Q: The target is the RNA polymerase sigma-70 factor, ECF subfamily, from a Clostridiales bacterium.

Target sequence: MEIMRSGRCNVRETELRNENTLSAWYDSYGTDILRYCFMMLGNRTDAEDATQETFLKVWRNIGRFEAKNGCSPKSWIIRIAGNTCRDYLRRGWHKYENRLITPEDLKKLGNAPDESREMIMDVMNLPEKYREVVLLVFLQGMTLREAADCMQTSASTISRRLEKAKRMIA

Starting binder: MTRADIEAIERRLREHADDPEGMREVVREAAREHSGDLGRALRLFAFFLSDNLDTLSGEEIIRRFRQYAEFFPDVRR

Structure prediction before any mutation:
């Protein structure tokens, strides 16, 4: 009986620590995740839903996170967000197929500098796999290796996709 | 884009290391002054900064600038 009570107390303390960690990560990364989801999905409501779903998945898995070998919390959360956005794109493929991002859609992104707006629209109108590598490397600041781990592919594939994306938006 | 261009922009950023708004203006000005791959990198970096300026130190901003600039290495880094 006492062993079971000690175990429950340790579980409660772990849950409180995990809640504090989640709150800190949301404060640190929440805006970046929303921006990422918006640029992947092109729809503010879907991006907000995907962001919420991402942090619910983070919560469910937070006890299994390991910071070893340079895996940062942000990189891990972005991987979950990427999987979530890809699921949205697959589930609603006809909703997203052939849709072009307009200047009105871009207004919902928020803090886009005037000099960047045309470039941002070009990125958002890339096909998914080229859009994602640009977002991971340029906007999330990932190395080729980190982006490759996030997308479960090779660094050489990431490099080739970036080169093609650059030509597509040149 | 040349290493000299990248070094000049980095020097301008360091001149504003304690002035986040000044660093943002350096990036915006550089994005307007450059075309090609460096110009594209700078326009994306300006976008990155629009959401991250208040959360990053001047040193982290400079580190991120170098990541952007070096990511176009097959073009004349």
């Amino acid at each position: 009986m006492e062993i079971m009570r000690s175990g429950r107390c340790n579980v409660r303390e772990t849950e409180l620590r995990n809640e504090n960690t989640l709150s800190a990560w949301y404060d640190s990364y929440g805006t970046d995740i929303l921006r990422y989801c918006f640029m992947m999905l092109g729809n503010r409501t879907d991006a907000e839903d995907a962001t919420q779903e991402t942090f619910l998945k983070v919560w469910r898995n937070i006890g299994r996170f390991e910071a070893k070998n340079g895996c940062s919390p942000k990189s891990w959360i972005i991987r979950i967000a990427g999987n979530t956005c890809r699921d949205y794109l697959r589930r609603g493929w006809h909703k997203y197929e052939n849709r072009l991002i307009t200047p009105e859609d871009l207004k919902k992104l928020g803090n886009a500098p005037d000099e960047s707006r045309e470039m941002i629209m070009d990125v958002m109108n890339l096909p998914e796999k080229y859009r994602e590598v640009v977002l991971l490397v340029f906007l999330q600041g990932m190395t080729l290796r980190e982006a490759a781990d996030c997308m479960q592919t090779s660094a050489s594939t990431i490099s080739r996709r970036l080169e093609k994306a650059k030509r597509m938006i040149a | 884009m040349t290493r000299a261009d990248i070094e000049a922009i980095e020097r301008r950023l360091r001149e504003h290391a304690d002035d986040p708004e000044g660093m943002r203006e350096v990036v915006r000005e550089a994005a307007r002054e450059h075309s090609g791959d460096l110009g594209r990198a700078l326009r994306l970096f300006a976008f990155f900064l629009s959401d991250n300026l208040d959360t990053l130190s001047g040193e982290e901003i400079i580190r991120r600038f170098r990541q952007y600039a070096e990511f176009f290495p097959d073009v004349r880094r």

A: All structures and binding effects here come from computation rather than measurement.

Q: How does the binder's F47Y mutant stack up against the starting design on predicted binding?

A: Ahead of it, so it becomes the running best. The starting binder has no reliable pose, whereas Y47, on helix 3, settles against the target's R35, A112, I120 and L139. Tyrosine's ring and hydroxyl may suit this greasy patch with a charged edge.

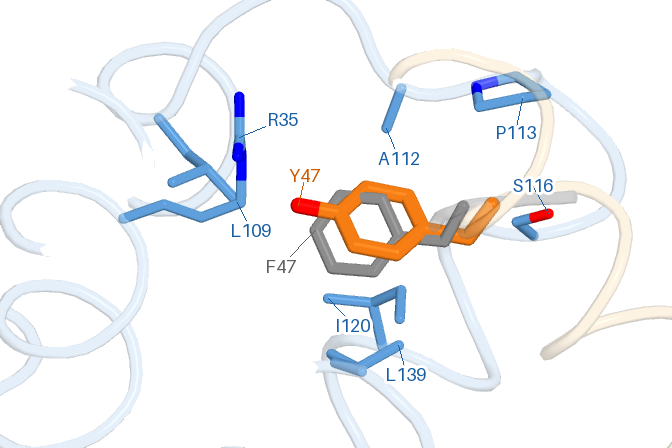
F47Y, with the old side chain gray, the new one orange, and target residues including R35, A112, I120 and L139 blue. Dashes in these pictures mark polar contacts in a single prediction; only those that persist from model to model count as bonds in the text.

Q: Do Y47F and F71M together push predicted affinity up or down?

A: Down, and the pose becomes uncertain. Y47 loses its hydroxyl, while helix 4 loses the ring that lay against the target's F138 and L162. Either could matter, though F47 also accompanies the unsettled starting pose.

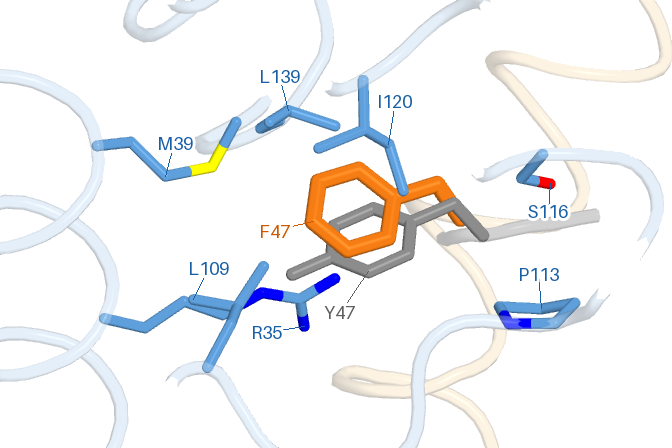
Y47F amid the target's R35, M39, I120 and L139.

Q: Should R40K with F72W be considered a downgrade?

A: No, a large predicted upgrade, and both are kept. K40 retains the target's M119 but leaves A170. W72 trades the target's F138 for M119 and keeps K166, whose long side chain may suit a broader ring. The binder's Y47 also reaches the target's L109, and the F71 backbone hydrogen-bonds to K166. Neither mutation can take sole credit.

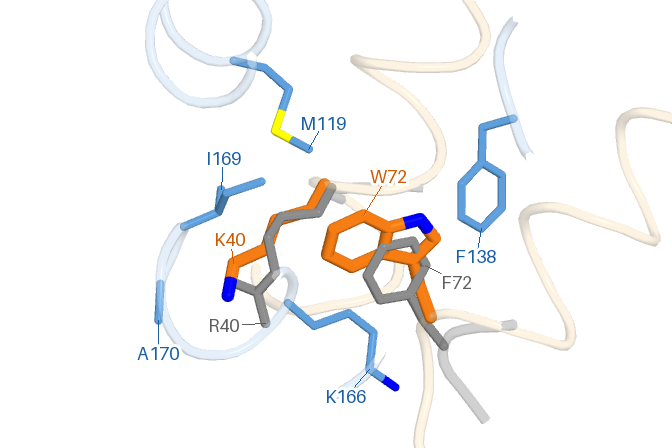
R40K and F72W beside the target's M119, F138, K166 and A170.

Q: Is the K40T mutant predicted to bind more tightly than the running best?

A: No, far more weakly. Threonine still touches the target's M119, as lysine does, but the binder's W72 loses that contact. A long side chain at 40 may help organize the packing around the methionine.

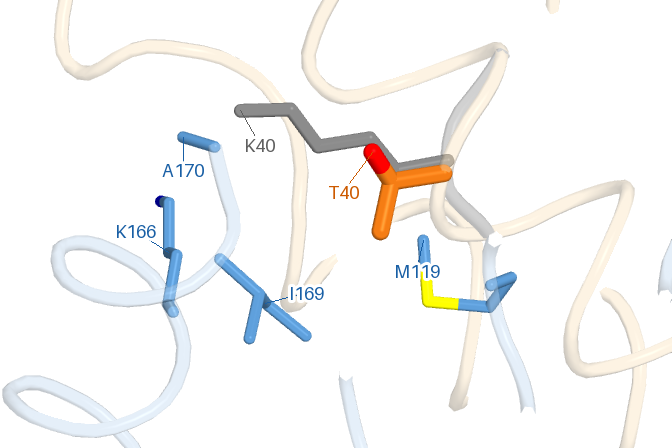
K40T near the target's M119, K166 and I169.

Q: How does F48K compare with the running best?

A: Behind it in the predictions. Like phenylalanine, lysine rests on the target's L139, and it adds a hydrogen bond to that residue's backbone. However, its positive charge lands near the target's K74, and the F71 backbone loses its bond to K166. Repulsion may outweigh the gains, which include a bond from the binder's S50 to the target's R35.

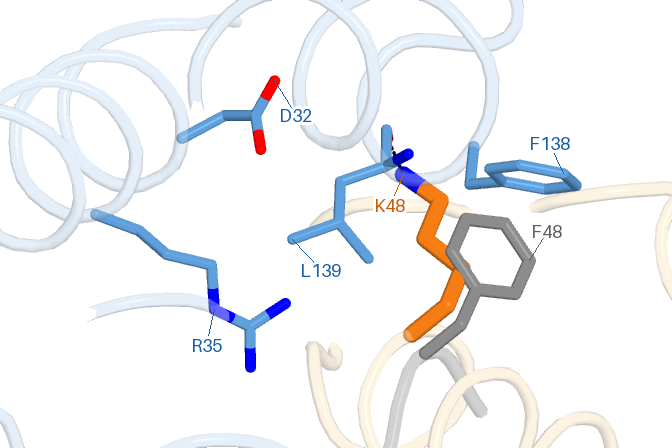
F48K with the target's R35, F138 and L139.

Q: Which way does R32Y move the binder's expected affinity?

A: Neither way, it seems, so R32 stays. On helix 2, tyrosine keeps arginine's contact with the target's E115 but forfeits the salt bridge. Two new contacts may compensate: the binder's A46 meets E115, and the Y47 backbone bonds to the target's S116.

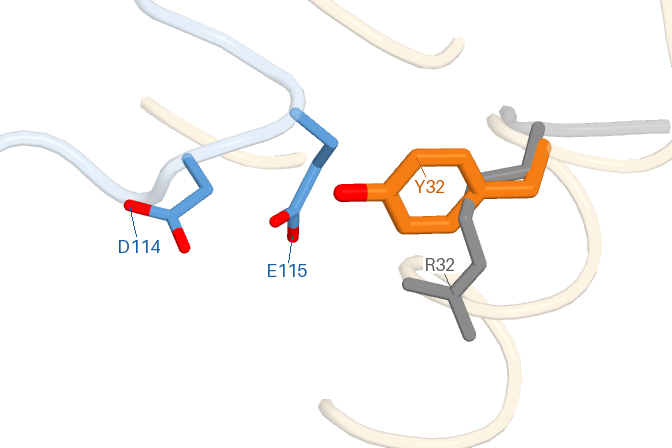
R32Y next to the target's D114 and E115.

Q: Is R28F combined with R32Y a step down?

A: Yes, a predicted downgrade. Both arginines form salt bridges with the target's E115. F28 moves to the target's P113, and Y32 finds no lasting partner. Since R32Y alone is neutral, the cost seems to come from R28F, or from losing both bridges at once.

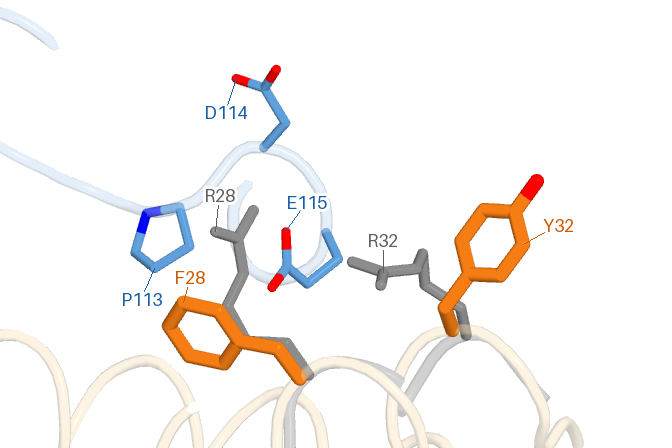
R28F and R32Y by the target's P113, D114 and E115.

Q: Does R43K with F48Y tighten modelled binding?

A: No, it is essentially unchanged, and neither is kept. K43 reproduces arginine's packing on the target's E115 and M119 and its backbone hydrogen bond to S116. Y48 rests on the target's L139 as phenylalanine does. Preserving a long cation and a six-membered ring appears to be enough.

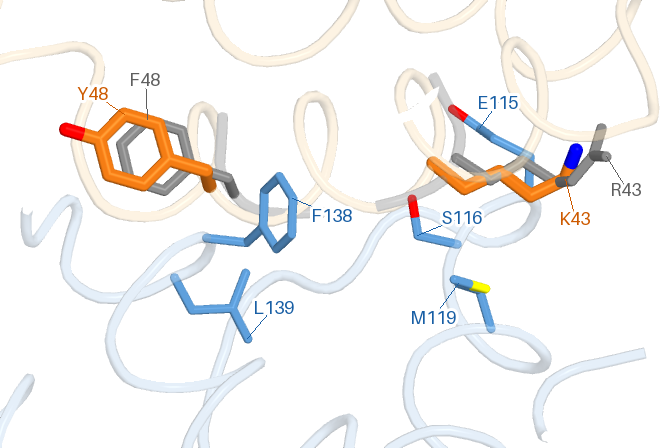
R43K and F48Y alongside the target's E115, S116, M119 and L139.

Q: Where does R43Y with F48W stand against the running best?

A: Far behind in the predictions, with no dependable pose. The pair removes the positive charge beside the target's E115 and enlarges the ring that sat on L139. Lost attraction or crowding could be responsible.

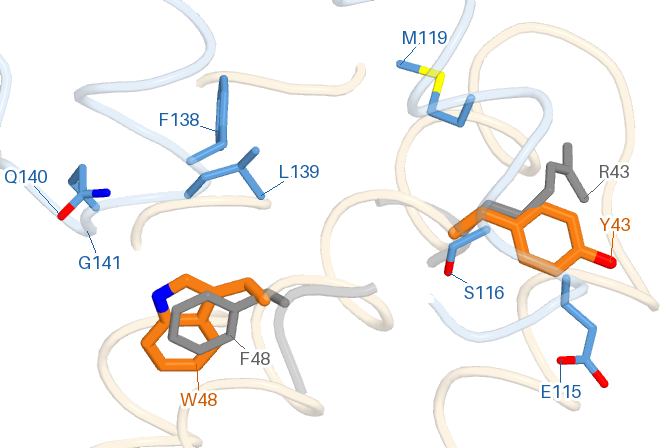
R43Y and F48W with the target's E115, M119, F138 and L139.

Q: Do L44I and Y47M raise or lower predicted affinity?

A: They lower it sharply, leaving the binder's placement unclear. In the running best, L44 nestles among the target's M119, F138 and L139, while Y47 covers L109, A112, I120 and L139. Isoleucine branches closer to the backbone and methionine lacks a ring, so either might spoil the fit.

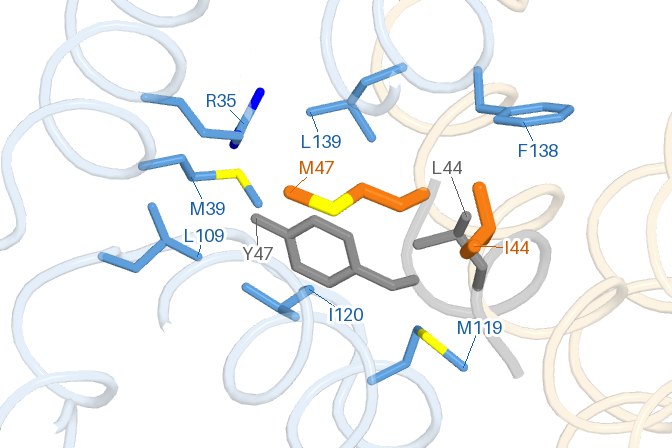
L44I and Y47M among the target's M119, I120, F138 and L139.

Q: Would Y47W with F48M count as a downgrade?

A: Yes, a large one, as modelled. W47 spreads onto the target's R35, M39 and P113 but leaves L139, while M48 touches both L139 and F138. New hydrogen bonds form elsewhere, yet the binder's R28 and R32 stop packing on the target's E115, and the R28 salt bridge breaks. The extra contacts may come at the price of seating helix 2 poorly.

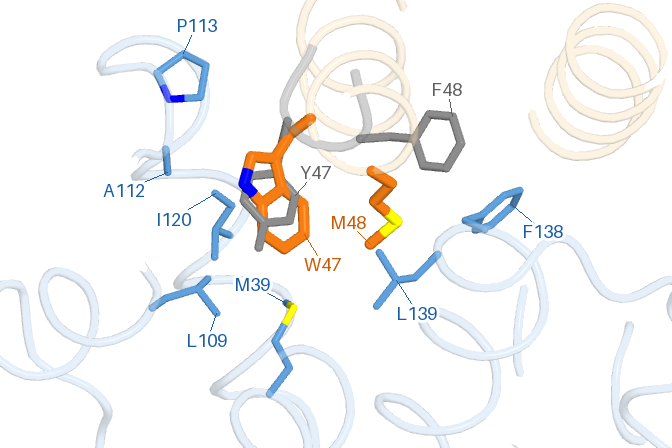
Y47W and F48M against the target's M39, P113, F138 and L139.

Q: Is D51N expected to bind more tightly?

A: Yes, and it joins the running best. Aspartate forms a salt bridge with the target's R35; asparagine keeps the packing and makes a hydrogen bond instead. The contacts don't explain the gain, though a neutral group may be cheaper to shield from water.

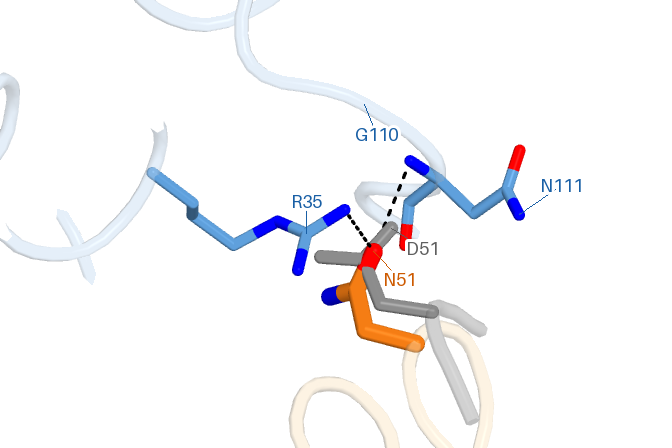
D51N near the target's R35.

Q: How does R43D measure up on predicted binding?

A: Far behind the running best. Aspartate still makes a hydrogen bond with the target's S116, but gives up arginine's packing on M119 and E115 and puts a negative charge near that glutamate. The binder's R28 and R32 also pull away from E115, consistent with repulsion disturbing the whole patch.

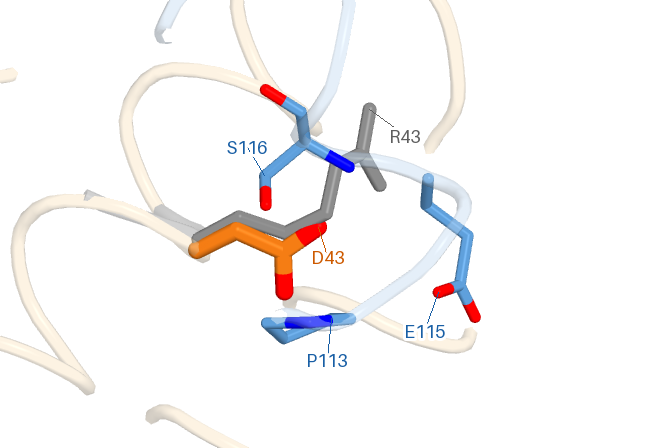
R43D by the target's E115 and S116, with the old binder overlaid on the new pose.

Q: Do N51Y and F71Q send computed affinity up or down?

A: Up, and both carry forward. Y51 packs on the target's R35 without asparagine's hydrogen bond, and aromatic rings often pair well with arginine. Q71 keeps the target's F138 and the backbone bond to K166 but leaves L162 and E163. Elsewhere, the binder's K40, R64 and W72 gain contacts with the target's I169, F138 and K166, respectively.

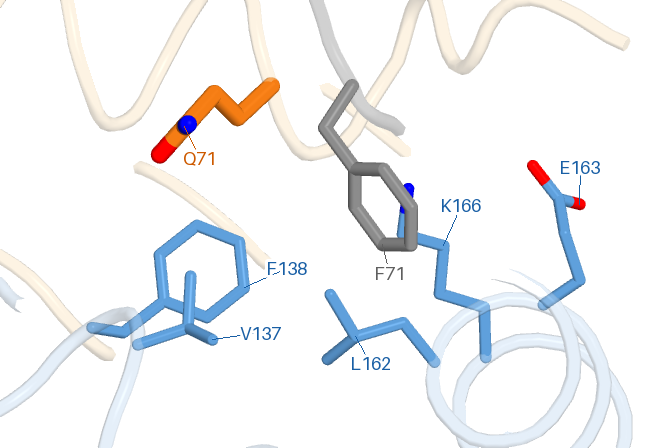
F71Q with the target's F138, L162, E163 and K166.

Q: Is reverting with Q71F a downgrade?

A: No, a lateral move in the predictions, so Q71 stays. Phenylalanine adds packing on the target's L162 and K166 to no evident benefit, and both residues touch F138. This suggests that N51Y supplies the preceding gain.

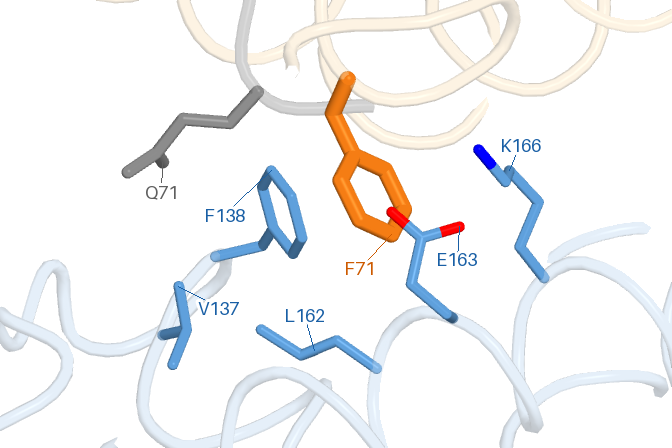
Q71F beside the target's F138, L162 and K166.

Q: Does R32N with R43G strengthen predicted binding?

A: No, it weakens it greatly, and the pose shifts. N32 loses arginine's hold on the target's E115, while G43 loses E115 and S116 and only grazes M119. The binder's D37 ends up near the target's like-charged E163. Removing two cations probably loosens the acidic site, and glycine may also destabilize helix 3.

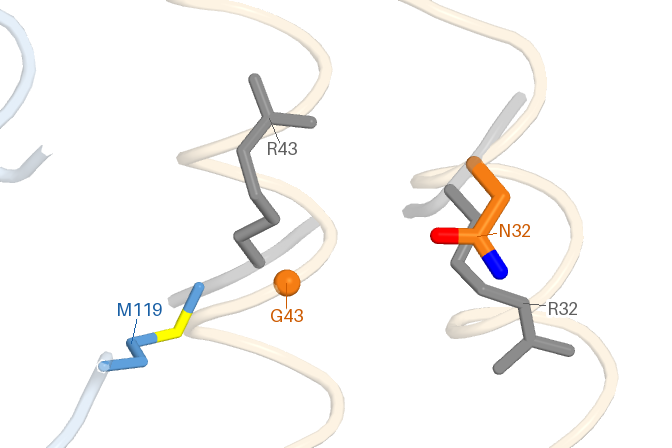
R32N and R43G with the target's M119, the old binder overlaid on the new pose.

Q: Which design comes out best overall?

A: The one carrying R40K, F47Y, D51Y, F71Q and F72W. It has a confident modelled interface and is predicted to bind far better than the start.

Final binder: MTRADIEAIERRLREHADDPEGMREVVREAAREHSGDLGKALRLFAYFLSYNLDTLSGEEIIRRFRQYAEQWPDVRR

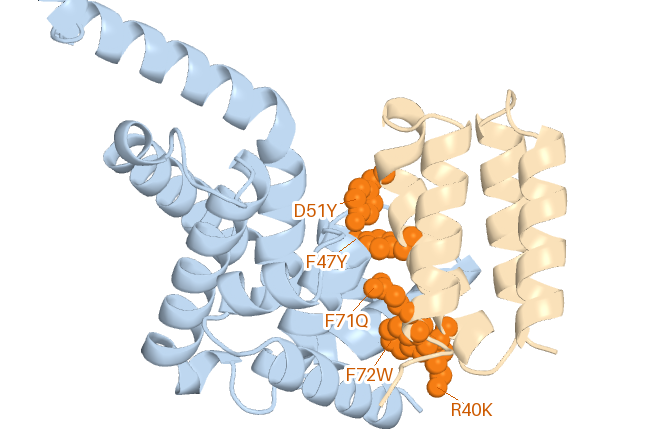
The final complex, with the target pale blue, the binder pale orange and side chains that differ from the start as orange spheres.

Q: What does this target want from a binder?

A: The predictions favor a hydrophobic center on helix 3: L44 against the target's M119, F138 and L139, Y47 across R35, M39, A112, I120 and L139, and phenylalanine, or perhaps tyrosine, at 48 on L139. At binder position 51, facing the target's R35, tyrosine appears best, then asparagine, then aspartate.

They also favor long cations around the target's E115, from the binder's R28, R32 and R43, although 32 tolerates tyrosine and 43 appears to accept lysine. The binder's K40 and W72 together cover the target's M119 and I169. On helix 4, R64 and Y68 hydrogen-bond to the backbone of the target's F138, and position 71 takes glutamine or phenylalanine.

The models argue against threonine at binder position 40, lysine at 48, aspartate at 43 and removing both helix 2 salt bridges. Every mutant that replaces Y47 also fares worse, though each carries a second mutation.